# Fitting a nanobody to the phage PBSX transcriptional regulator

A helical surface that mixes charged, polar and oily side chains poses a chemical problem: a binder must cover nonpolar groups while compensating the polar ones for the water they lose. Here that surface belongs to the phage PBSX transcriptional regulator from Bacillus, and the binder is a nanobody. All structures and binding effects described are computed, not measured.

Target sequence: MIGGRLKSLRGKKTQEEVANHIGVSRARYSHYENGRSEPDYETLQKLADYFNVSTDYLLTGKEPSDEDLFADPDLQIAYRDMQDFSPESKQQAIEFINYLKEKEKNRRPKHK

Starting nanobody: EVQLVESGGGLVQAGGSLRLSCVASGITLENKLMAWYRQPPGNERDWVATIKGDRTKYADSVKGRFTVSRDNAKNTLYLQMNSLEPEDTATYYCWDPRLQIWGQGTLVTVSS

Predicted complex (target, then binder):
Amino acid sequence: MIGGRLKSLRGKKTQEEVANHIGVSRARYSHYENGRSEPDYETLQKLADYFNVSTDYLLTGKEPSDEDLFADPDLQIAYRDMQDFSPESKQQAIEFINYLKEKEKNRRPKHK
Amino acid sequence: EVQLVESGGGLVQAGGSLRLSCVASGITLENKLMAWYRQPPGNERDWVATIKGDRTKYADSVKGRFTVSRDNAKNTLYLQMNSLEPEDTATYYCWDPRLQIWGQGTLVTVSS
Repeated sequence: MIGGRLKSLRGKKTQEEVANHIGVSRARYSHYENGRSEPDYETLQKLADYFNVSTDYLLTGKEPSDEDLFADPDLQIAYRDMQDFSPESKQQAIEFINYLKEKEKNRRPKHK
Repeated sequence: EVQLVESGGGLVQAGGSLRLSCVASGITLENKLMAWYRQPPGNERDWVATIKGDRTKYADSVKGRFTVSRDNAKNTLYLQMNSLEPEDTATYYCWDPRLQIWGQGTLVTVSS
């Protein structure tokens, strides 16, 4: 869900700080994080620019995270090579990566 | 408009040192995931190093010889290259993996 990604990207910043930068009320921004409403495309672009991520990452969450890319240069290289893929092939590669990430979580017990 | 501009390349003798710069505009490099890649003549681009916040990671071939750093006030990423070898000859690029933006590259030639 886009709300969880927004909360993670916001980190130590306040909701008011983010809301002010993108030109919405704090209450409206809080609804984006809680999943009660979705940003329109213009607002999504402002959030992507503010957080230095793509709108595709915000919408789908199917791209590798910064932590994944930092930890694994083989993923970084694969992601670099995707620049030349068609949009369809890029989406399929991202979906496969997300599938593998979910399989890795299920291979181990949940953290308590 | 986001731009990355590399500089500092040149001709250096084996055993020498160079410091490359990557000046960013349109984005703030503080806390961003950024990487250095290199393309030897006639070869593909290879990963060199990654930085996120205060954390860094290096390819085995450059570990101990190369250092990535960032000057937040100048919005500039650096690659300090020591104990250079002819195998380090390449065009060096900085890269924003999230925005998929490359600089134009700076050529480093290491002569024996």

Each mutant is compared with the baseline, the best design so far. Swaps are always in the nanobody, whose binding loops are CDR1, CDR2 and CDR3.

## The three binding loops

What happens when L33N in CDR1 is paired with R98K in CDR3? Predicted binding is reduced. Neither the starting design nor this mutant can be placed reliably on the target, so contacts cannot explain the difference. The start remains the baseline.

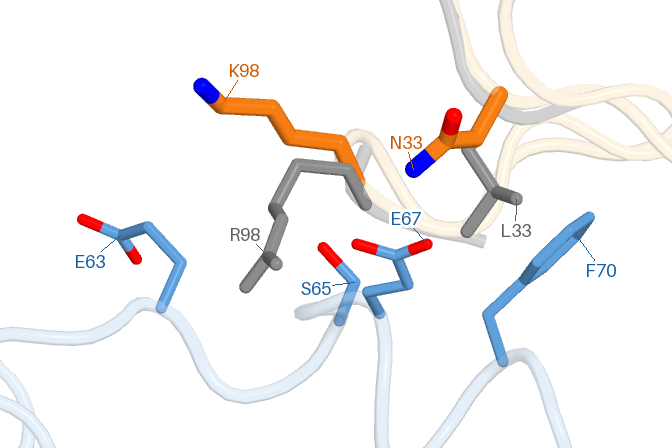
L33N and R98K, with the old binder laid onto the new pose, show old side chains in gray, new ones in orange, and target Glu63, Ser65, Glu67 and Phe70 in blue. Dashes in these pictures mark polar contacts in a single prediction; the text goes by what most predictions agree on, which may be fewer bonds.

How does P97I in CDR3 fare? The modelled interaction gets stronger. The nanobody now takes a defined position, with its Ile97 against Gln76 on a target helix. Replacing proline's ring with a branched side chain may both free the backbone and supply packing surface. This mutant becomes the baseline.

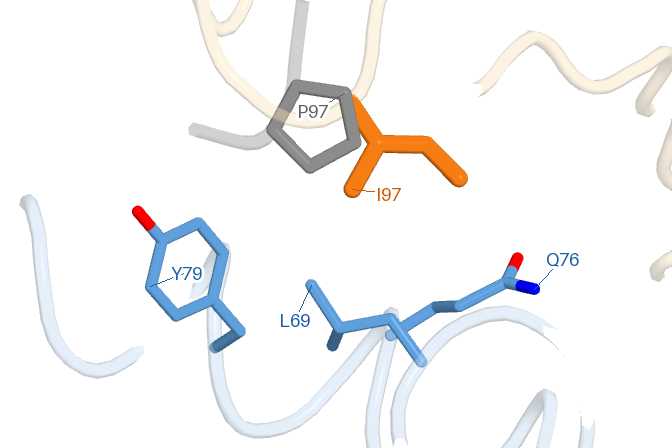
P97I is shown with target Leu69, Gln76 and Tyr79.

What does K57F do in CDR2? It is predicted to destabilize the complex greatly. The binder's Lys57 lies against target Phe70 and hydrogen-bonds to the backbone of target Ala71, whereas the mutant has no reliable placement. A rigid ring may be too bulky here, and lysine stays.

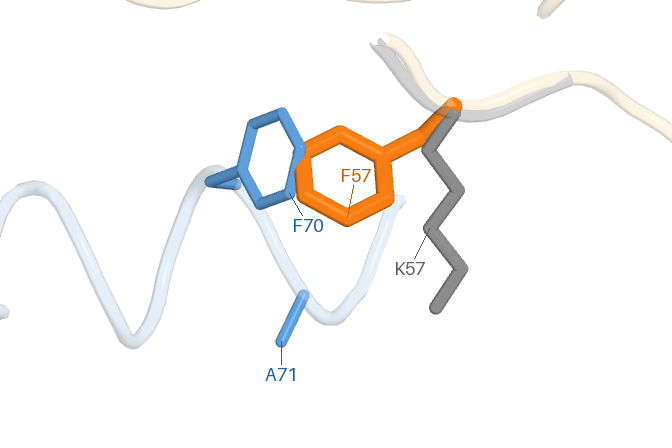
K57F is overlaid on the baseline pose beside target Phe70 and Ala71.

What follows from L33K in CDR1? The mutant is expected to be a much weaker binder and is dropped. The binder's Leu33 touches target Asp66, Leu69 and Phe70, but with lysine the pose becomes uncertain. Burying a charge beside nonpolar residues probably costs more than the nearby aspartate can repay.

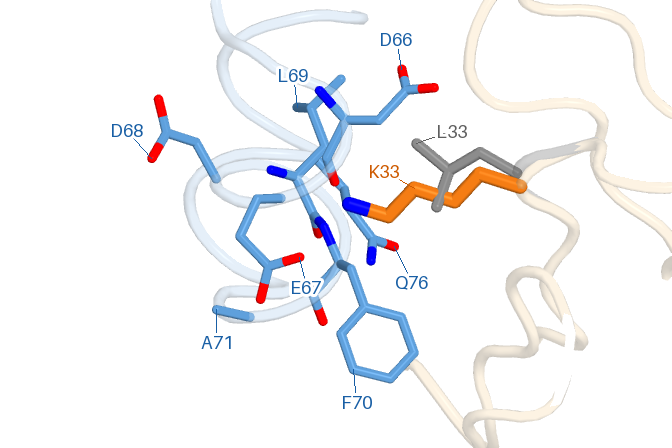
L33K is overlaid on the baseline pose near target Asp66, Leu69 and Phe70.

## CDR3 at the interface

How does R98K behave alone? Predicted binding is improved, and the swap is kept. The binder's Arg98 forms a salt bridge with target Asp66 and a hydrogen bond to the backbone of target Pro64. Lys98 instead pairs with both Glu63 and Asp66 on the target, rests against Ser54, and bonds backbone to backbone with Thr55. The pose also shifts, bringing the binder's Val2 onto target Glu42 and Gln45 while some other packing is lost, so the benefit may extend beyond charge pairing.

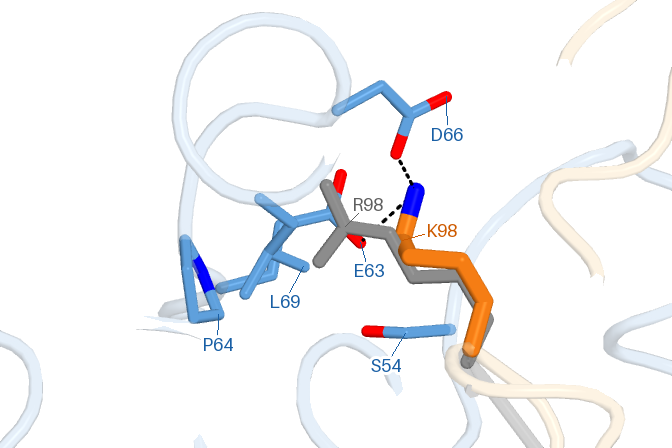
R98K, with the old binder laid onto the new pose, appears with target Ser54, Glu63, Pro64 and Asp66.

What about W95L and Q100S together? The modelled interaction gets far weaker, and neither is kept. The binder's Trp95 lies against target Tyr79 and Arg80, while its Gln100 grazes target residues including Asp56 and Gln83. The mutant lacks a dependable pose. Losing tryptophan's broad ring is a plausible cause, but the swaps are not tested separately.

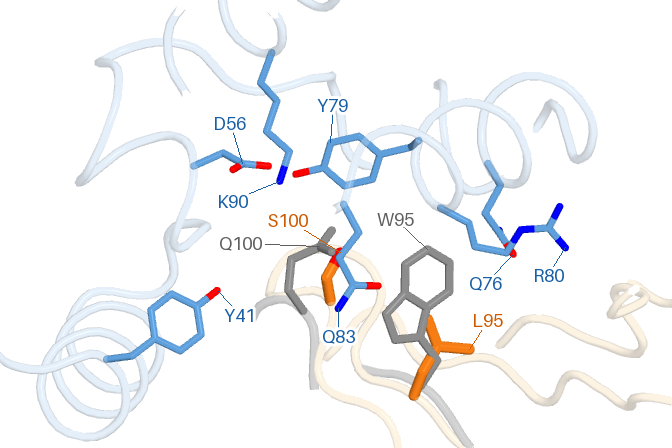
W95L and Q100S are overlaid on the baseline pose near target Asp56, Tyr79, Arg80 and Gln83.

What comes of L99I, which moves a branch toward the backbone? It is predicted to stabilize the complex and joins the baseline. The binder's Leu99 contacts target Ala48 and Asp49; isoleucine keeps Ala48 and trades Asp49 for Gln45 and Thr55. The binder's Lys98 also reaches target Val53. A better fit may outweigh a new close approach between binder Asp96 and target Asp49, both negative.

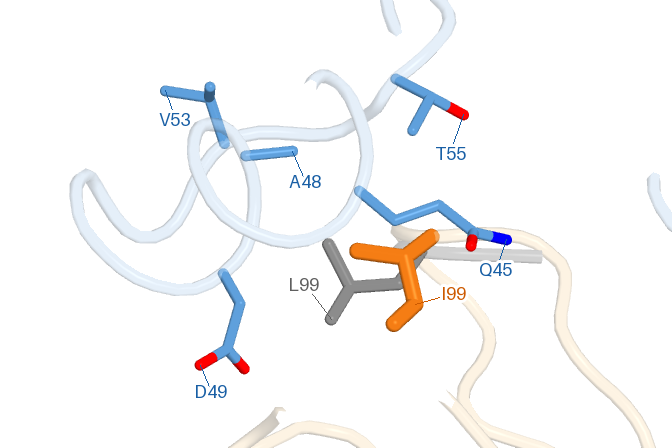
L99I is shown among target Gln45, Ala48, Asp49, Val53 and Thr55.

## CDR1, CDR2 and their CDR3 neighbors

What does L33N do by itself? Predicted binding is sharply reduced, so leucine stays. The binder's Leu33 covers target Leu69 and Phe70, and the mutant has no trustworthy placement. Asparagine is close to leucine in size but polar, which suggests that this patch needs a nonpolar partner.

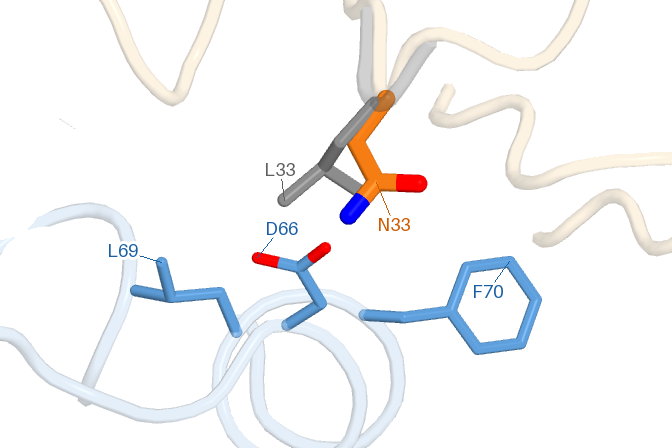
L33N is overlaid on the baseline pose beside target Asp66, Leu69 and Phe70.

How do G26L in CDR1 and T56I in CDR2 fare together? The mutant is expected to be a stronger binder, and both swaps carry forward. Binder Gly26 skims target Lys46, and leucine also brushes target Glu42. Binder position 56 only grazes target Phe70, before and after. These faint contacts neither explain the gain nor show which swap matters.

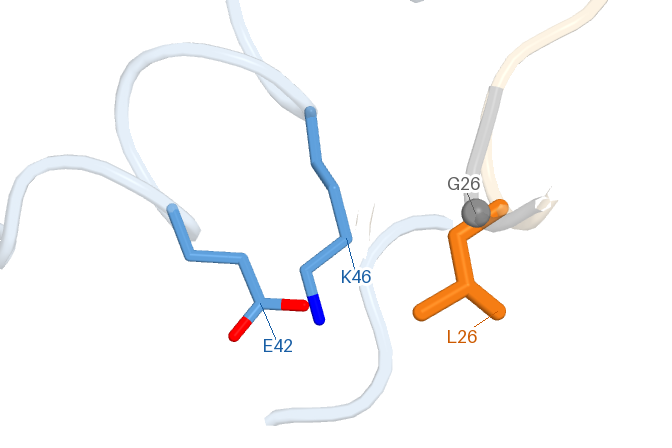
G26L is shown with target Glu42 and Lys46.

What results from R55I in CDR2 with I97T in CDR3? The pair is predicted to destabilize the complex severely and is discarded. Binder position 55 still touches target Phe70 but loses its salt bridge to Glu67. Where the binder's Ile97 sits against target Gln76 and Tyr79, threonine merely brushes Leu69 and Tyr79. Lost charge pairing, looser packing or both could be responsible.

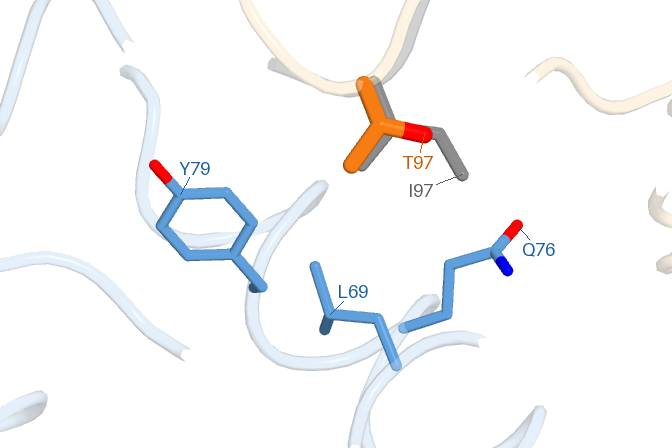
I97T is shown with target Leu69, Gln76 and Tyr79.

How does CDR2 respond to K57V? Predicted binding is essentially unchanged, and the baseline keeps lysine. The binder's Lys57 touches target Phe70 and Ala71, while valine retains only Phe70. The charge seems dispensable, consistent with bulk or shape being phenylalanine's problem earlier.

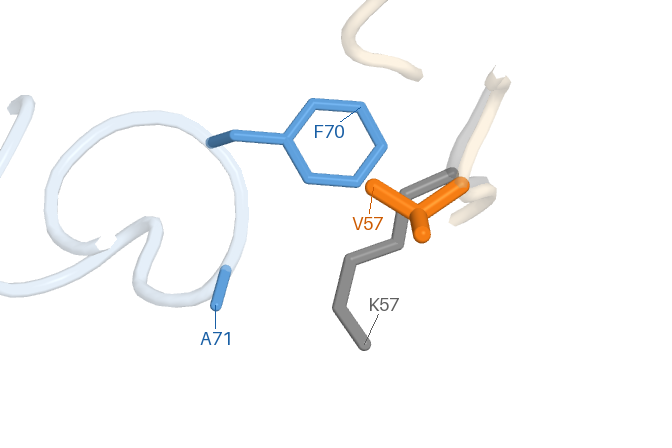
K57V is shown beside target Phe70 and Ala71.

What does L33N do now that the baseline carries Leu26 and Ile56? Again the modelled interaction gets much weaker, and the swap is rejected. Leucine's contact with target Leu69 and Phe70 gives way to an uncertain pose, so the apparent need for a nonpolar residue persists.

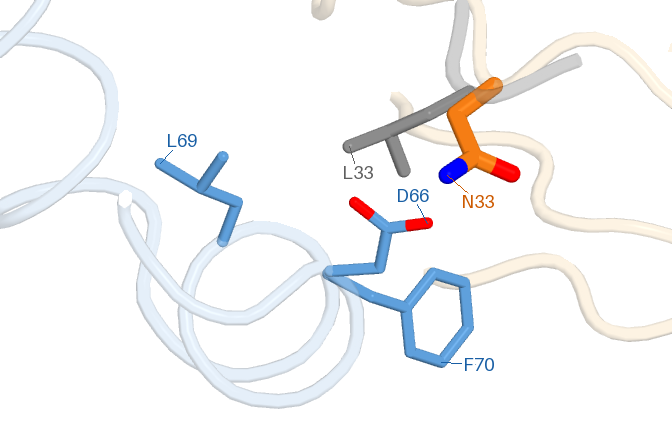
L33N is overlaid on this baseline's pose with target Asp66, Leu69 and Phe70.

What is the effect of L26P with I27V in CDR1? This mutant is expected to be a weaker binder and is set aside. Its Pro26 skims target Lys46 but no longer Glu42, and Val27 retains isoleucine's contact with target Asp49. The binder's Lys32 loses its hydrogen bond to that aspartate's backbone, although its Gln100 gains bonds to target Asp56 and Tyr79. Either swap might disturb the shape of CDR1.

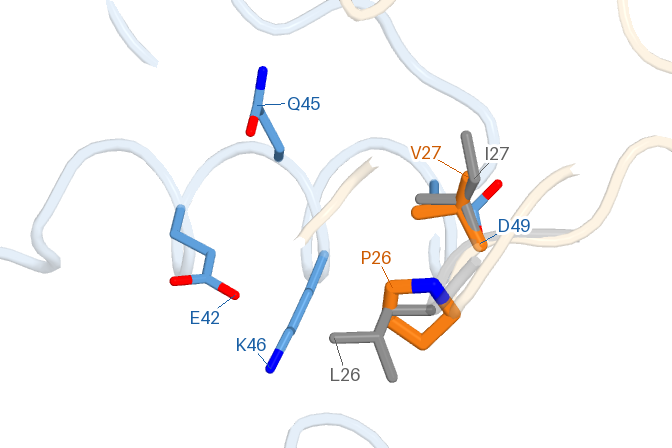
L26P and I27V appear with target Glu42, Gln45, Lys46 and Asp49.

And M34I, also in CDR1? The modelled interaction stays about the same, so methionine remains. Neither side chain touches the target consistently, which probably explains the tolerance, even though the binder's Ile99 gains contact with target Gln45.

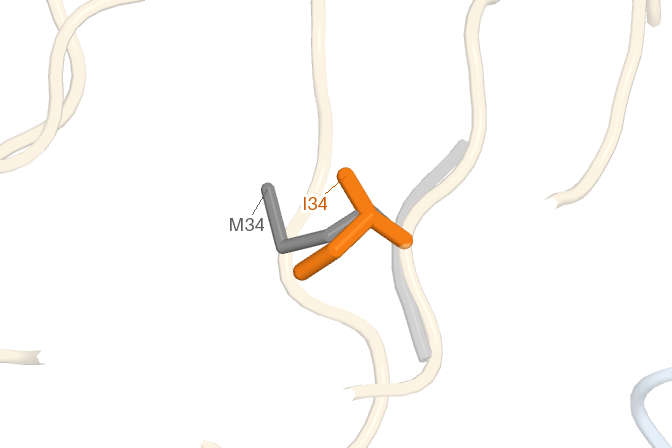
M34I is shown with no target residue close enough to draw.

## The binder's lysines near target Asp66

What happens with K98P in CDR3? Predicted binding is reduced, and lysine is retained. Proline preserves the contact with target Ser54 and the backbone bond to Thr55, but loses the packing against Val53 and Asp66 and the salt bridges to Glu63 and Asp66. This acidic patch seems to favor a positive charge, with lysine fitting better than arginine.

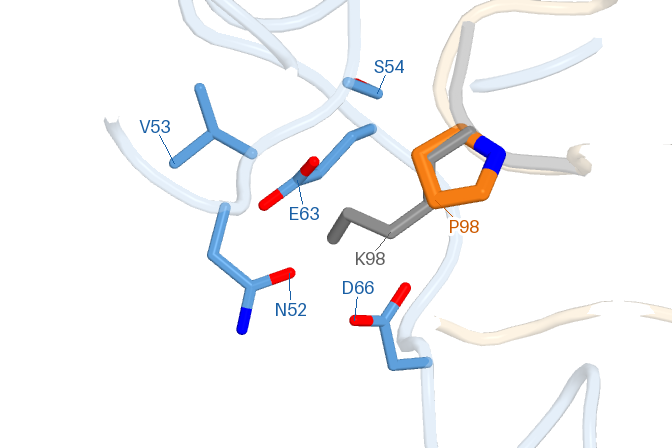
K98P is shown with target Val53, Ser54, Glu63 and Asp66.

How does K52L in CDR2 compare? Predicted binding is about unchanged, and the baseline stands. The binder's Lys52 forms a salt bridge with target Asp66 and leans on Phe70, while leucine makes packing contacts with both. That packing may offset the lost charge pair.

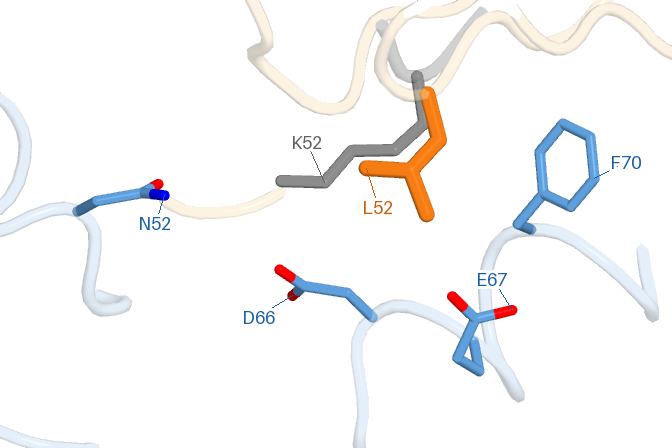
K52L is shown with target Asn52, Asp66, Glu67 and Phe70.

## The whole interface

The best design carries G26L, T56I, P97I, R98K and L99I. It has a confidently modelled interface and is expected to be a far stronger binder than the start.

Final nanobody: EVQLVESGGGLVQAGGSLRLSCVASLITLENKLMAWYRQPPGNERDWVATIKGDRIKYADSVKGRFTVSRDNAKNTLYLQMNSLEPEDTATYYCWDIKIQIWGQGTLVTVSS

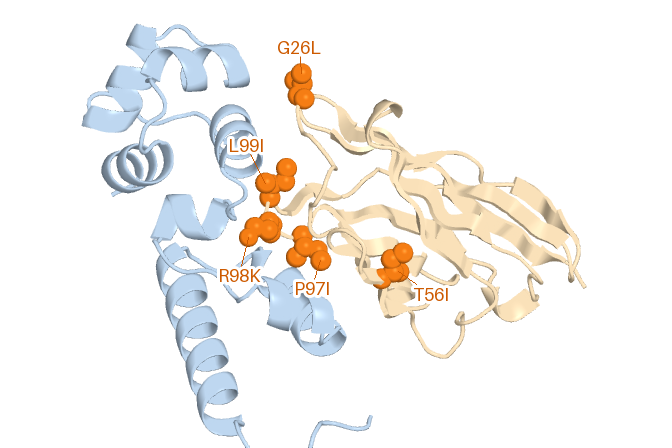
The final complex shows the target in pale blue and the binder in pale orange, with side chains that differ from the start as orange spheres.

The predictions favor a CDR3 with branched, nonpolar Ile97 against target Gln76 and Tyr79, positive Lys98 reaching target Glu63 and Asp66, and Ile99 against target Ala48 and Thr55. They also favor nonpolar Leu33 in CDR1 over target Leu69 and Phe70. The binder's aromatic Trp95 against target Arg80, its Arg55 paired with target Glu67, and its peripheral Leu26 and Ile56 look useful, though the evidence comes only from paired swaps.

Binder positions 34, 52 and 57 tolerate isoleucine, leucine and valine, respectively. The predictions argue against polar or charged residues at binder position 33, a bulky ring at 57, and proline at 97 or 98.